# Designing a minibinder against a DUF2251 domain-containing protein

Target, a DUF2251 domain-containing protein: MMDKTLLVIYEKQTFHVGQDTFIESTVENDNAVVFEDNCETGYFYAVDRSNNGLKVLDGLHIYNVANVTDRHKPSTVKILWNEKLSKAFLSINDYYHAVFDFQNHAGYCRNGFPETNNSWSDIKERKLTDSLLEELYRNNDR

Starting binder: QYGKSKLLSKKIFDNIDEAVEELESYGYEVEGPYFINATKDGKEYLSIINPDPIIIDGKEKLLVRIFVREL

Modelled complex:
Amino acid sequence: MMDKTLLVIYEKQTFHVGQDTFIESTVENDNAVVFEDNCETGYFYAVDRSNNGLKVLDGLHIYNVANVTDRHKPSTVKILWNEKLSKAFLSINDYYHAVFDFQNHAGYCRNGFPETNNSWSDIKERKLTDSLLEELYRNNDR
Amino acid sequence: QYGKSKLLSKKIFDNIDEAVEELESYGYEVEGPYFINATKDGKEYLSIINPDPIIIDGKEKLLVRIFVREL
Repeated sequence: MMDKTLLVIYEKQTFHVGQDTFIESTVENDNAVVFEDNCETGYFYAVDRSNNGLKVLDGLHIYNVANVTDRHKPSTVKILWNEKLSKAFLSINDYYHAVFDFQNHAGYCRNGFPETNNSWSDIKERKLTDSLLEELYRNNDR
Repeated sequence: QYGKSKLLSKKIFDNIDEAVEELESYGYEVEGPYFINATKDGKEYLSIINPDPIIIDGKEKLLVRIFVREL
């Protein structure tokens, strides 16, 4: 189990899976992420907020709405950042689904999908395991 | 405030490049294949090309849903 005192919750919202949701978290060093549910699919994005725009750098598939049961019940999404503000973690109902590592330009999610196809990241293996999650948590600058 | 997600197109394609061409046919200037930074009429959009592999007549095709959201 991860030590929650090492991560800070920057966004916490109640939402229903399959209802339009778009939640941004931008931190002081301009690192930024977005969680989106577009009514059919849940996504987590690393974004560039320079120039007052929003440009997607990398994207991760989180869920297909059709595969989620109990959609009538609310869910809680959280976006958490490490102390260095170099990693963003996506949690839904206290389960970590994805991590963006802005220091190493890498995104990981439980589905490991889609394959990396952008100019920001070149990693081949992006499946998030419990072991990798623990490793990413320990790479905090302390 | 961001706009709401809107389903722009749901069609069967042979590959992702055809889906990008479909998005461009709506007047969007497009960067990238899955999570697209797109512009139209001076406005910026996030576009999603969501492929679902299917089999038609023994051949693999893509049922693609294309979404846009004004940023």

All structures and binding outcomes here are computed predictions, and none comes from an experiment.

## The N-terminal loop and the strands facing target Y43

Step 1. With K4R, the binder is predicted to grip the target about as well as before. The lysine in this loop only grazes target D20, whereas arginine forms a salt bridge with it. The added charge pair brings no clear benefit, so the starting design remains the running best.

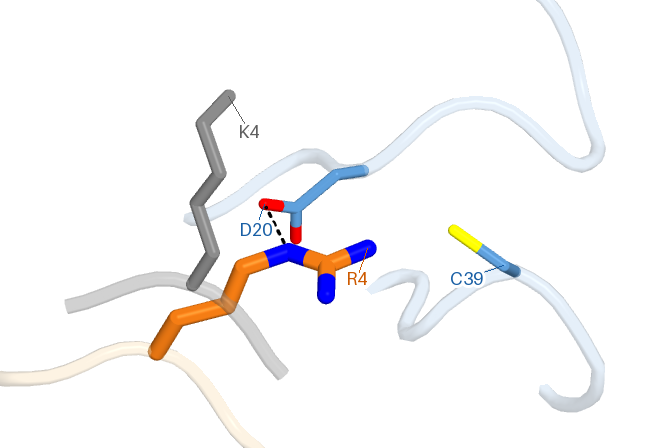
K4R near target D20 and C39, with the old side chain in gray, the new one in orange and target residues in blue. Here and below, any dashes link polar atoms that lie close in one sampled model; the text follows the consensus of the predictions, so the two can differ.

Step 2. In the calculations, N50H strengthens binding. Histidine on strand 3 keeps the asparagine's hydrogen bond to target Y43 and also rests against target Y43 and H61. Its ring probably helps by combining a polar group with a flat packing surface. N50H joins the running best.

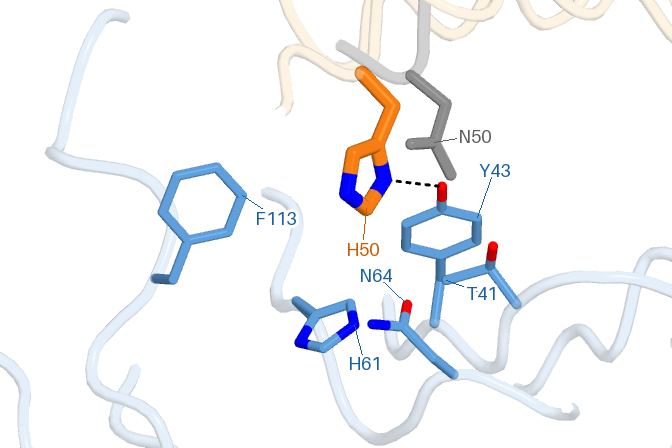
N50H among target T41, Y43, H61 and N64.

Step 3. Once F35P is in the sequence, affinity is expected to be higher. Phenylalanine on strand 2 touches target Y43, Y45, G59 and P114, while proline touches only Y45 and G59. A gain despite lost contacts suggests that the large ring crowds this site. F35P is carried forward.

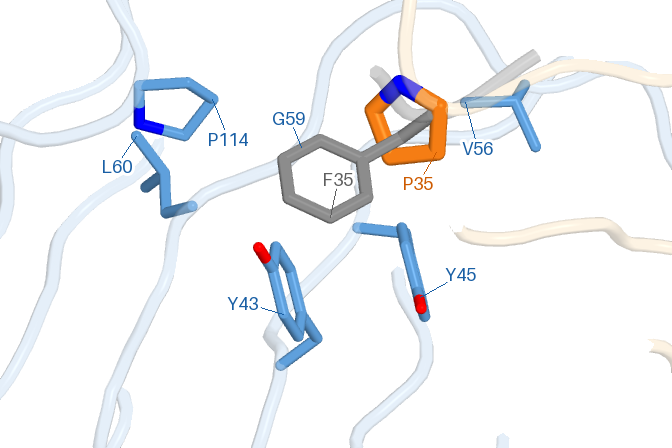
F35P beside target Y43, Y45, G59 and P114.

## Across the binder's sheet and adjoining loops

Step 4. With S5Y and F67R together, the modelled grip is far worse. In the running best, binder S5 and F67 both lie against target N38, with the S5 backbone hydrogen-bonded to target D20 and F67 also touching target E40. The variant cannot be placed reliably on the target. Both mutations are dropped, though neither can be blamed individually.

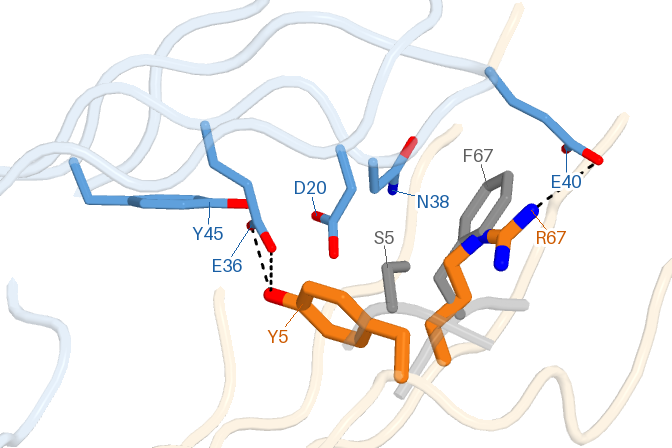
S5Y and F67R with target D20, N38 and E40.

Step 5. I48Y is predicted to weaken binding greatly. Isoleucine on strand 3 sits against target Y43 and Y45. Tyrosine exchanges Y45 for target T41 and hydrogen-bonds to Y43, while binder H50 loses its own bond to Y43 and its contact with target H61. The larger ring appears to disturb a useful neighbour, and it is not kept.

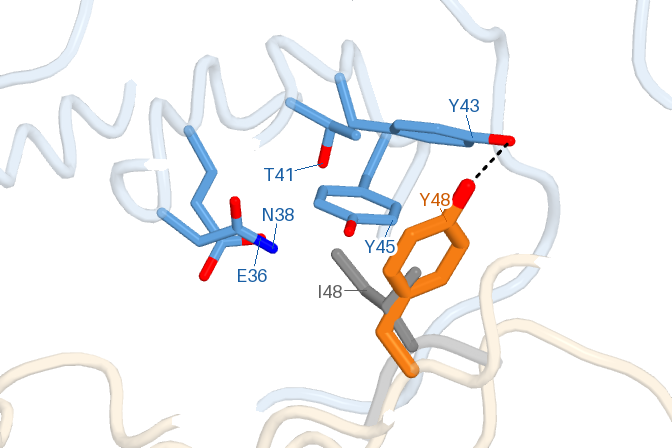
I48Y beside target T41, Y43 and Y45.

Step 6. Once N37F is introduced, predicted affinity is lower. Asparagine on strand 2 hydrogen-bonds to the backbone of target L54 and V56. A phenylalanine side chain cannot make such bonds and retains only the contact with target K55, which probably explains the loss. N37 stays.

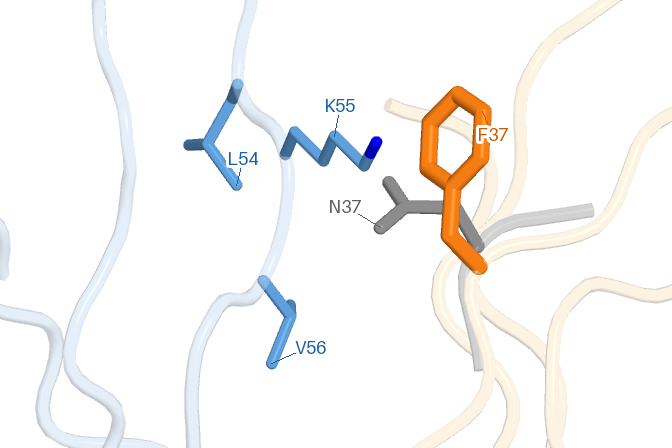
N37F alongside target L54, K55 and V56.

Step 7. With P35I and R69F, the binder is expected to hold the target far less well. Binder P35 normally meets target Y45 and G59, while R69, on strand 4, forms salt bridges with target D20 and E36 and leans on target F22. No dependable bound structure emerges. Added bulk, lost charge or both could be responsible, and the pair is rejected.

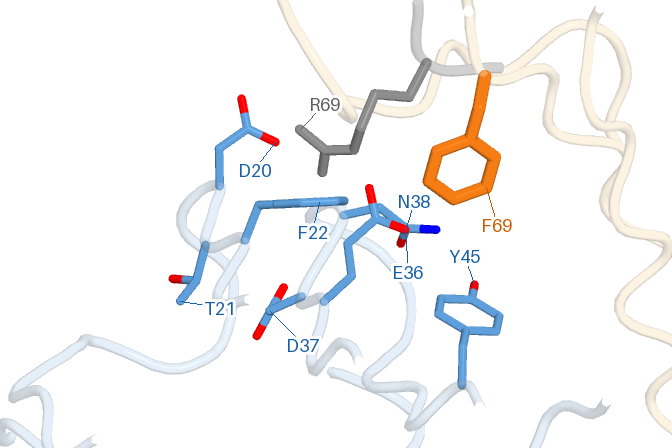
R69F near target D20, F22 and E36.

Step 8. In the calculations, Y34P with R69Y sharply weakens binding. The pair removes a loop tyrosine that touches target P114 and again takes away the arginine facing target D20 and E36. The variant's position on the target is uncertain. Suspicion falls on the loss of R69, but this step does not isolate it, and the running best stands.

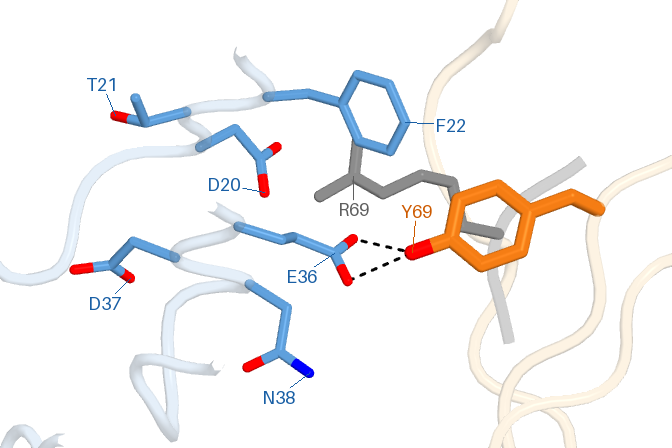
R69Y near target D20, F22 and E36.

## Around target Y43, Y45 and E40

Step 9. Once I48V is in place, computed affinity is higher. Valine, one carbon smaller, keeps the contact with target Y43 and gives up that with Y45. The contacts alone do not explain the gain, but the result for I48Y also suggests limited room here. I48V enters the running best.

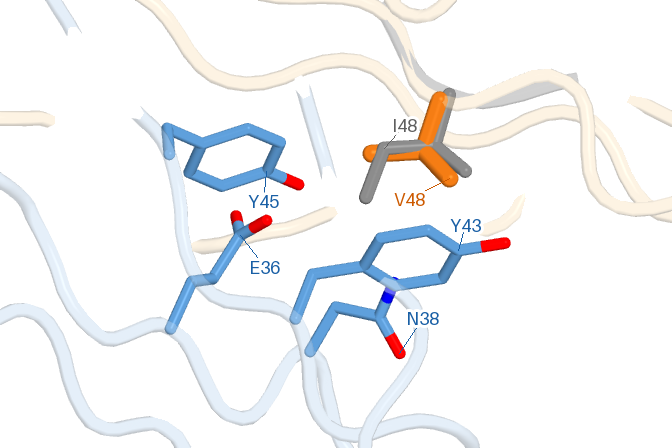
I48V beside target Y43 and Y45.

Step 10. With L7R and P35A, the predicted grip is far better. On strand 1, leucine scarcely reaches target E40, whereas arginine lies along it and forms a salt bridge. Alanine keeps the contacts that proline now makes with target Y43 and Y45 but loses G59, and binder Y34 gains packing and a hydrogen bond with target E115. Charge pairing and a closer fit may both contribute, though their shares are unknown. Both mutations are carried forward.

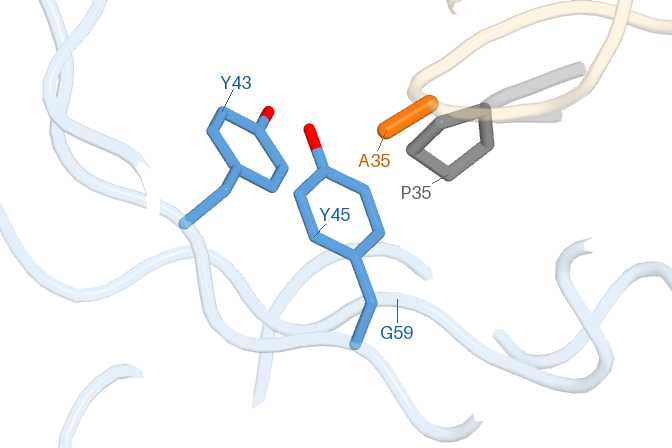
P35A beside target Y43, Y45 and G59.

## The patches around target F22 and Y45

Step 11. Y2I is predicted to leave binding essentially unchanged. Tyrosine in the N-terminal loop touches target F22 and L54 and hydrogen-bonds to target E24. Isoleucine retains only F22, suggesting that the other contacts add little. The running best keeps Y2.

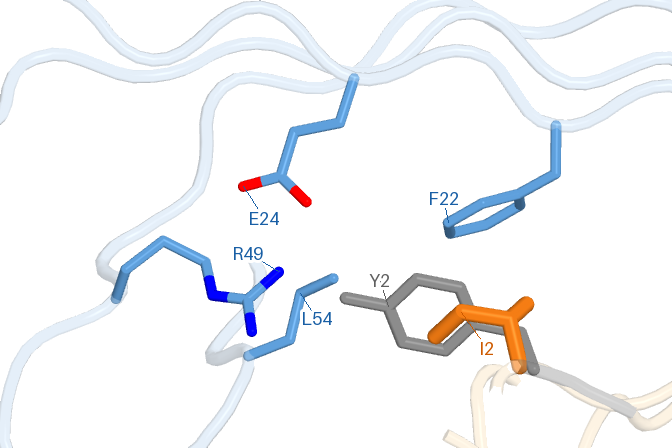
Y2I near target F22, E24 and L54.

Step 12. Once R69E is in the sequence, expected affinity is far lower. A negative side chain replaces the arginine that pairs with target D20 and E36, and the binder finds no convincing placement. Lost salt bridges and charge repulsion are the likely causes. This mutation isolates position 69, where arginine is retained.

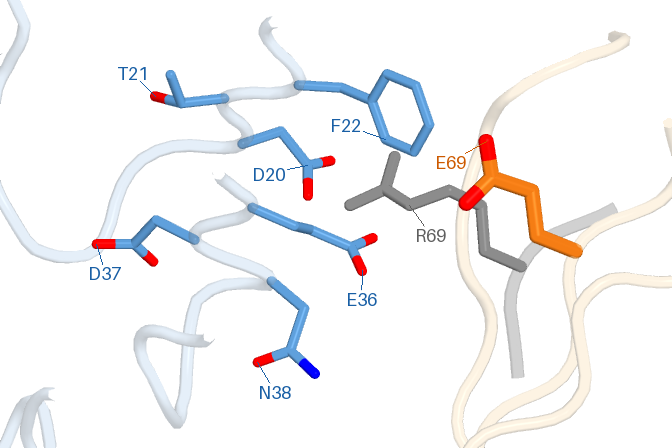
R69E with target D20, F22 and E36.

Step 13. With A35W, the modelled binder grips far worse. Alanine fits against target Y43 and Y45, but tryptophan makes no consistent target contact, and neighbouring binder Y34 loses its hold on target F113 and E115. The indole seems too large for the site, so it is discarded.

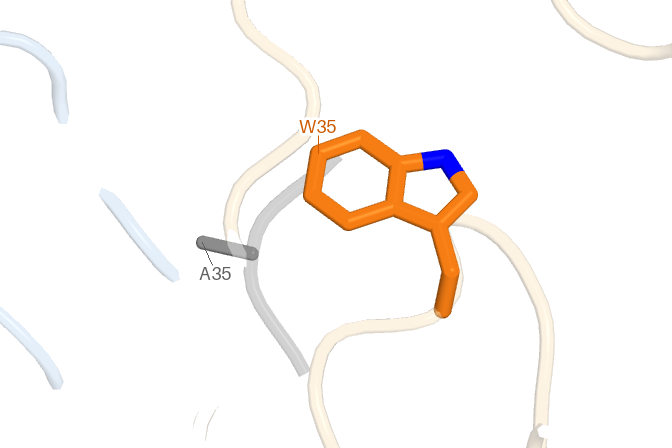
A35W, with the previous binder superimposed on the new pose.

Step 14. In the calculations, Y2Q leaves binding about the same. Like isoleucine, glutamine touches target F22 but lacks tyrosine's contacts with target L54 and E24. Aromatic, aliphatic and polar side chains thus all appear acceptable here. The running best is unchanged.

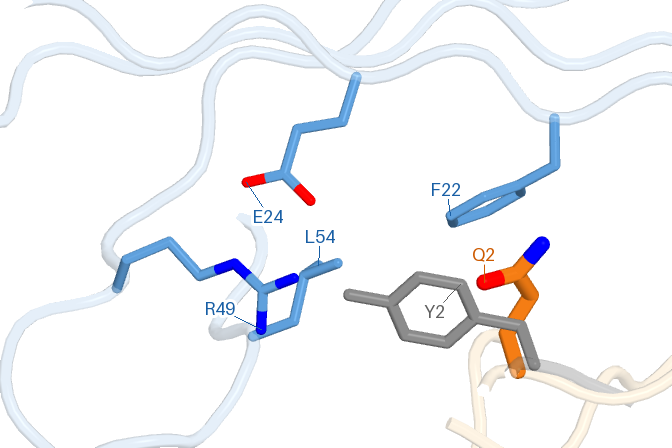
Y2Q near target F22, E24 and L54.

Step 15. Once A35L is introduced, predicted affinity falls steeply. Leucine keeps alanine's contacts with target Y43 and Y45 and adds G59. However, binder Y34 loses its contact with target F113 and its hydrogen bond to E115, and binder N37 loses its bond to the target L54 backbone. Extra bulk probably displaces these neighbours, and A35 stays.

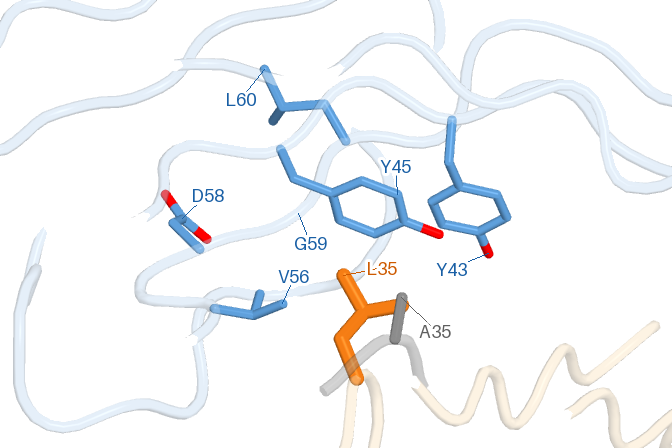
A35L among target Y43, Y45, V56 and G59.

## The target loops bearing F113 and N38

Step 16. With P51T, the computed grip is far worse. Proline on strand 3 rests against target F113, which threonine only brushes. Binder Y34 also loses F113 and its hydrogen bond to target E115, while binder A35 loses target Y43. Proline's rigid ring may help align this whole region, and it is retained.

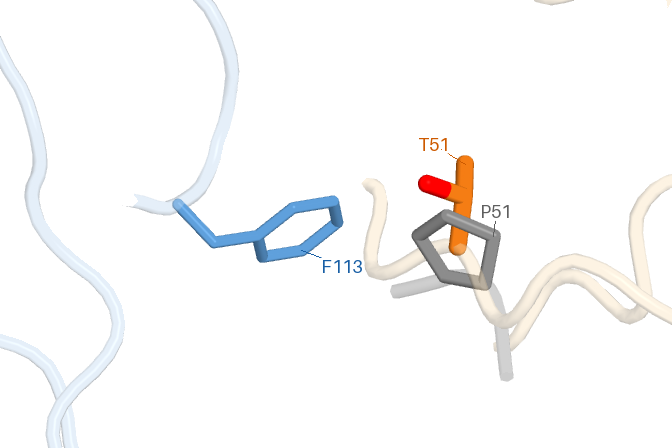
P51T beside target F113.

Step 17. S5K is predicted to weaken binding. Lysine preserves serine's backbone hydrogen bond to target D20 and its contact with N38, and also reaches target C39. These local contacts do not explain the decline, although elsewhere binder Y34 loses its hydrogen bond to target E115. S5 stays.

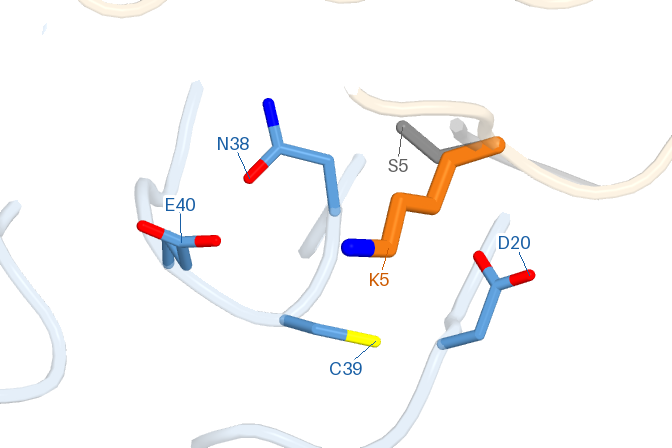
S5K near target D20, N38 and C39.

## The whole interface

The best design overall is that of step 10. It differs from the start by L7R, F35A, I48V and N50H, and is predicted to bind far better.

Final binder: QYGKSKRLSKKIFDNIDEAVEELESYGYEVEGPYAINATKDGKEYLSVIHPDPIIIDGKEKLLVRIFVREL

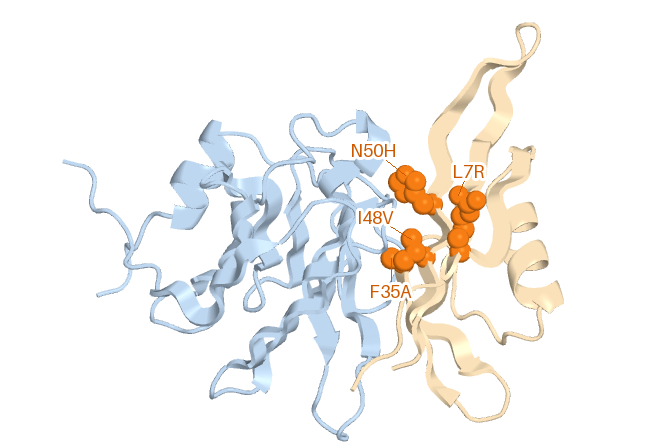
The final complex, with the target in pale blue, the binder in pale orange and side chains that differ from the start as orange spheres.

The predictions favor positive charge at particular acidic sites. Binder R69, opposite target D20 and E36, is the clearest case, since every variant lacking it fares far worse. Binder R7 and R65 both pair with target E40, although neither is tested alone. Charge is no general remedy, as lysine at binder position 5 shows.

Against target Y43 and Y45, the predictions favor small side chains: alanine at binder position 35 and valine at 48. Around them, the preferred binder residues are H50 for hydrogen bonding and ring packing, N37 for bonds to the target backbone, and P51 against target F113. Binder Y34 meets the same target loop and loses contacts in several poorer variants, whereas binder position 2 tolerates varied chemistry.

The changes to avoid, on these predictions, are bulk at binder positions 35 and 48, an acid at 69, and the loss of either the amide at 37 or the proline at 51.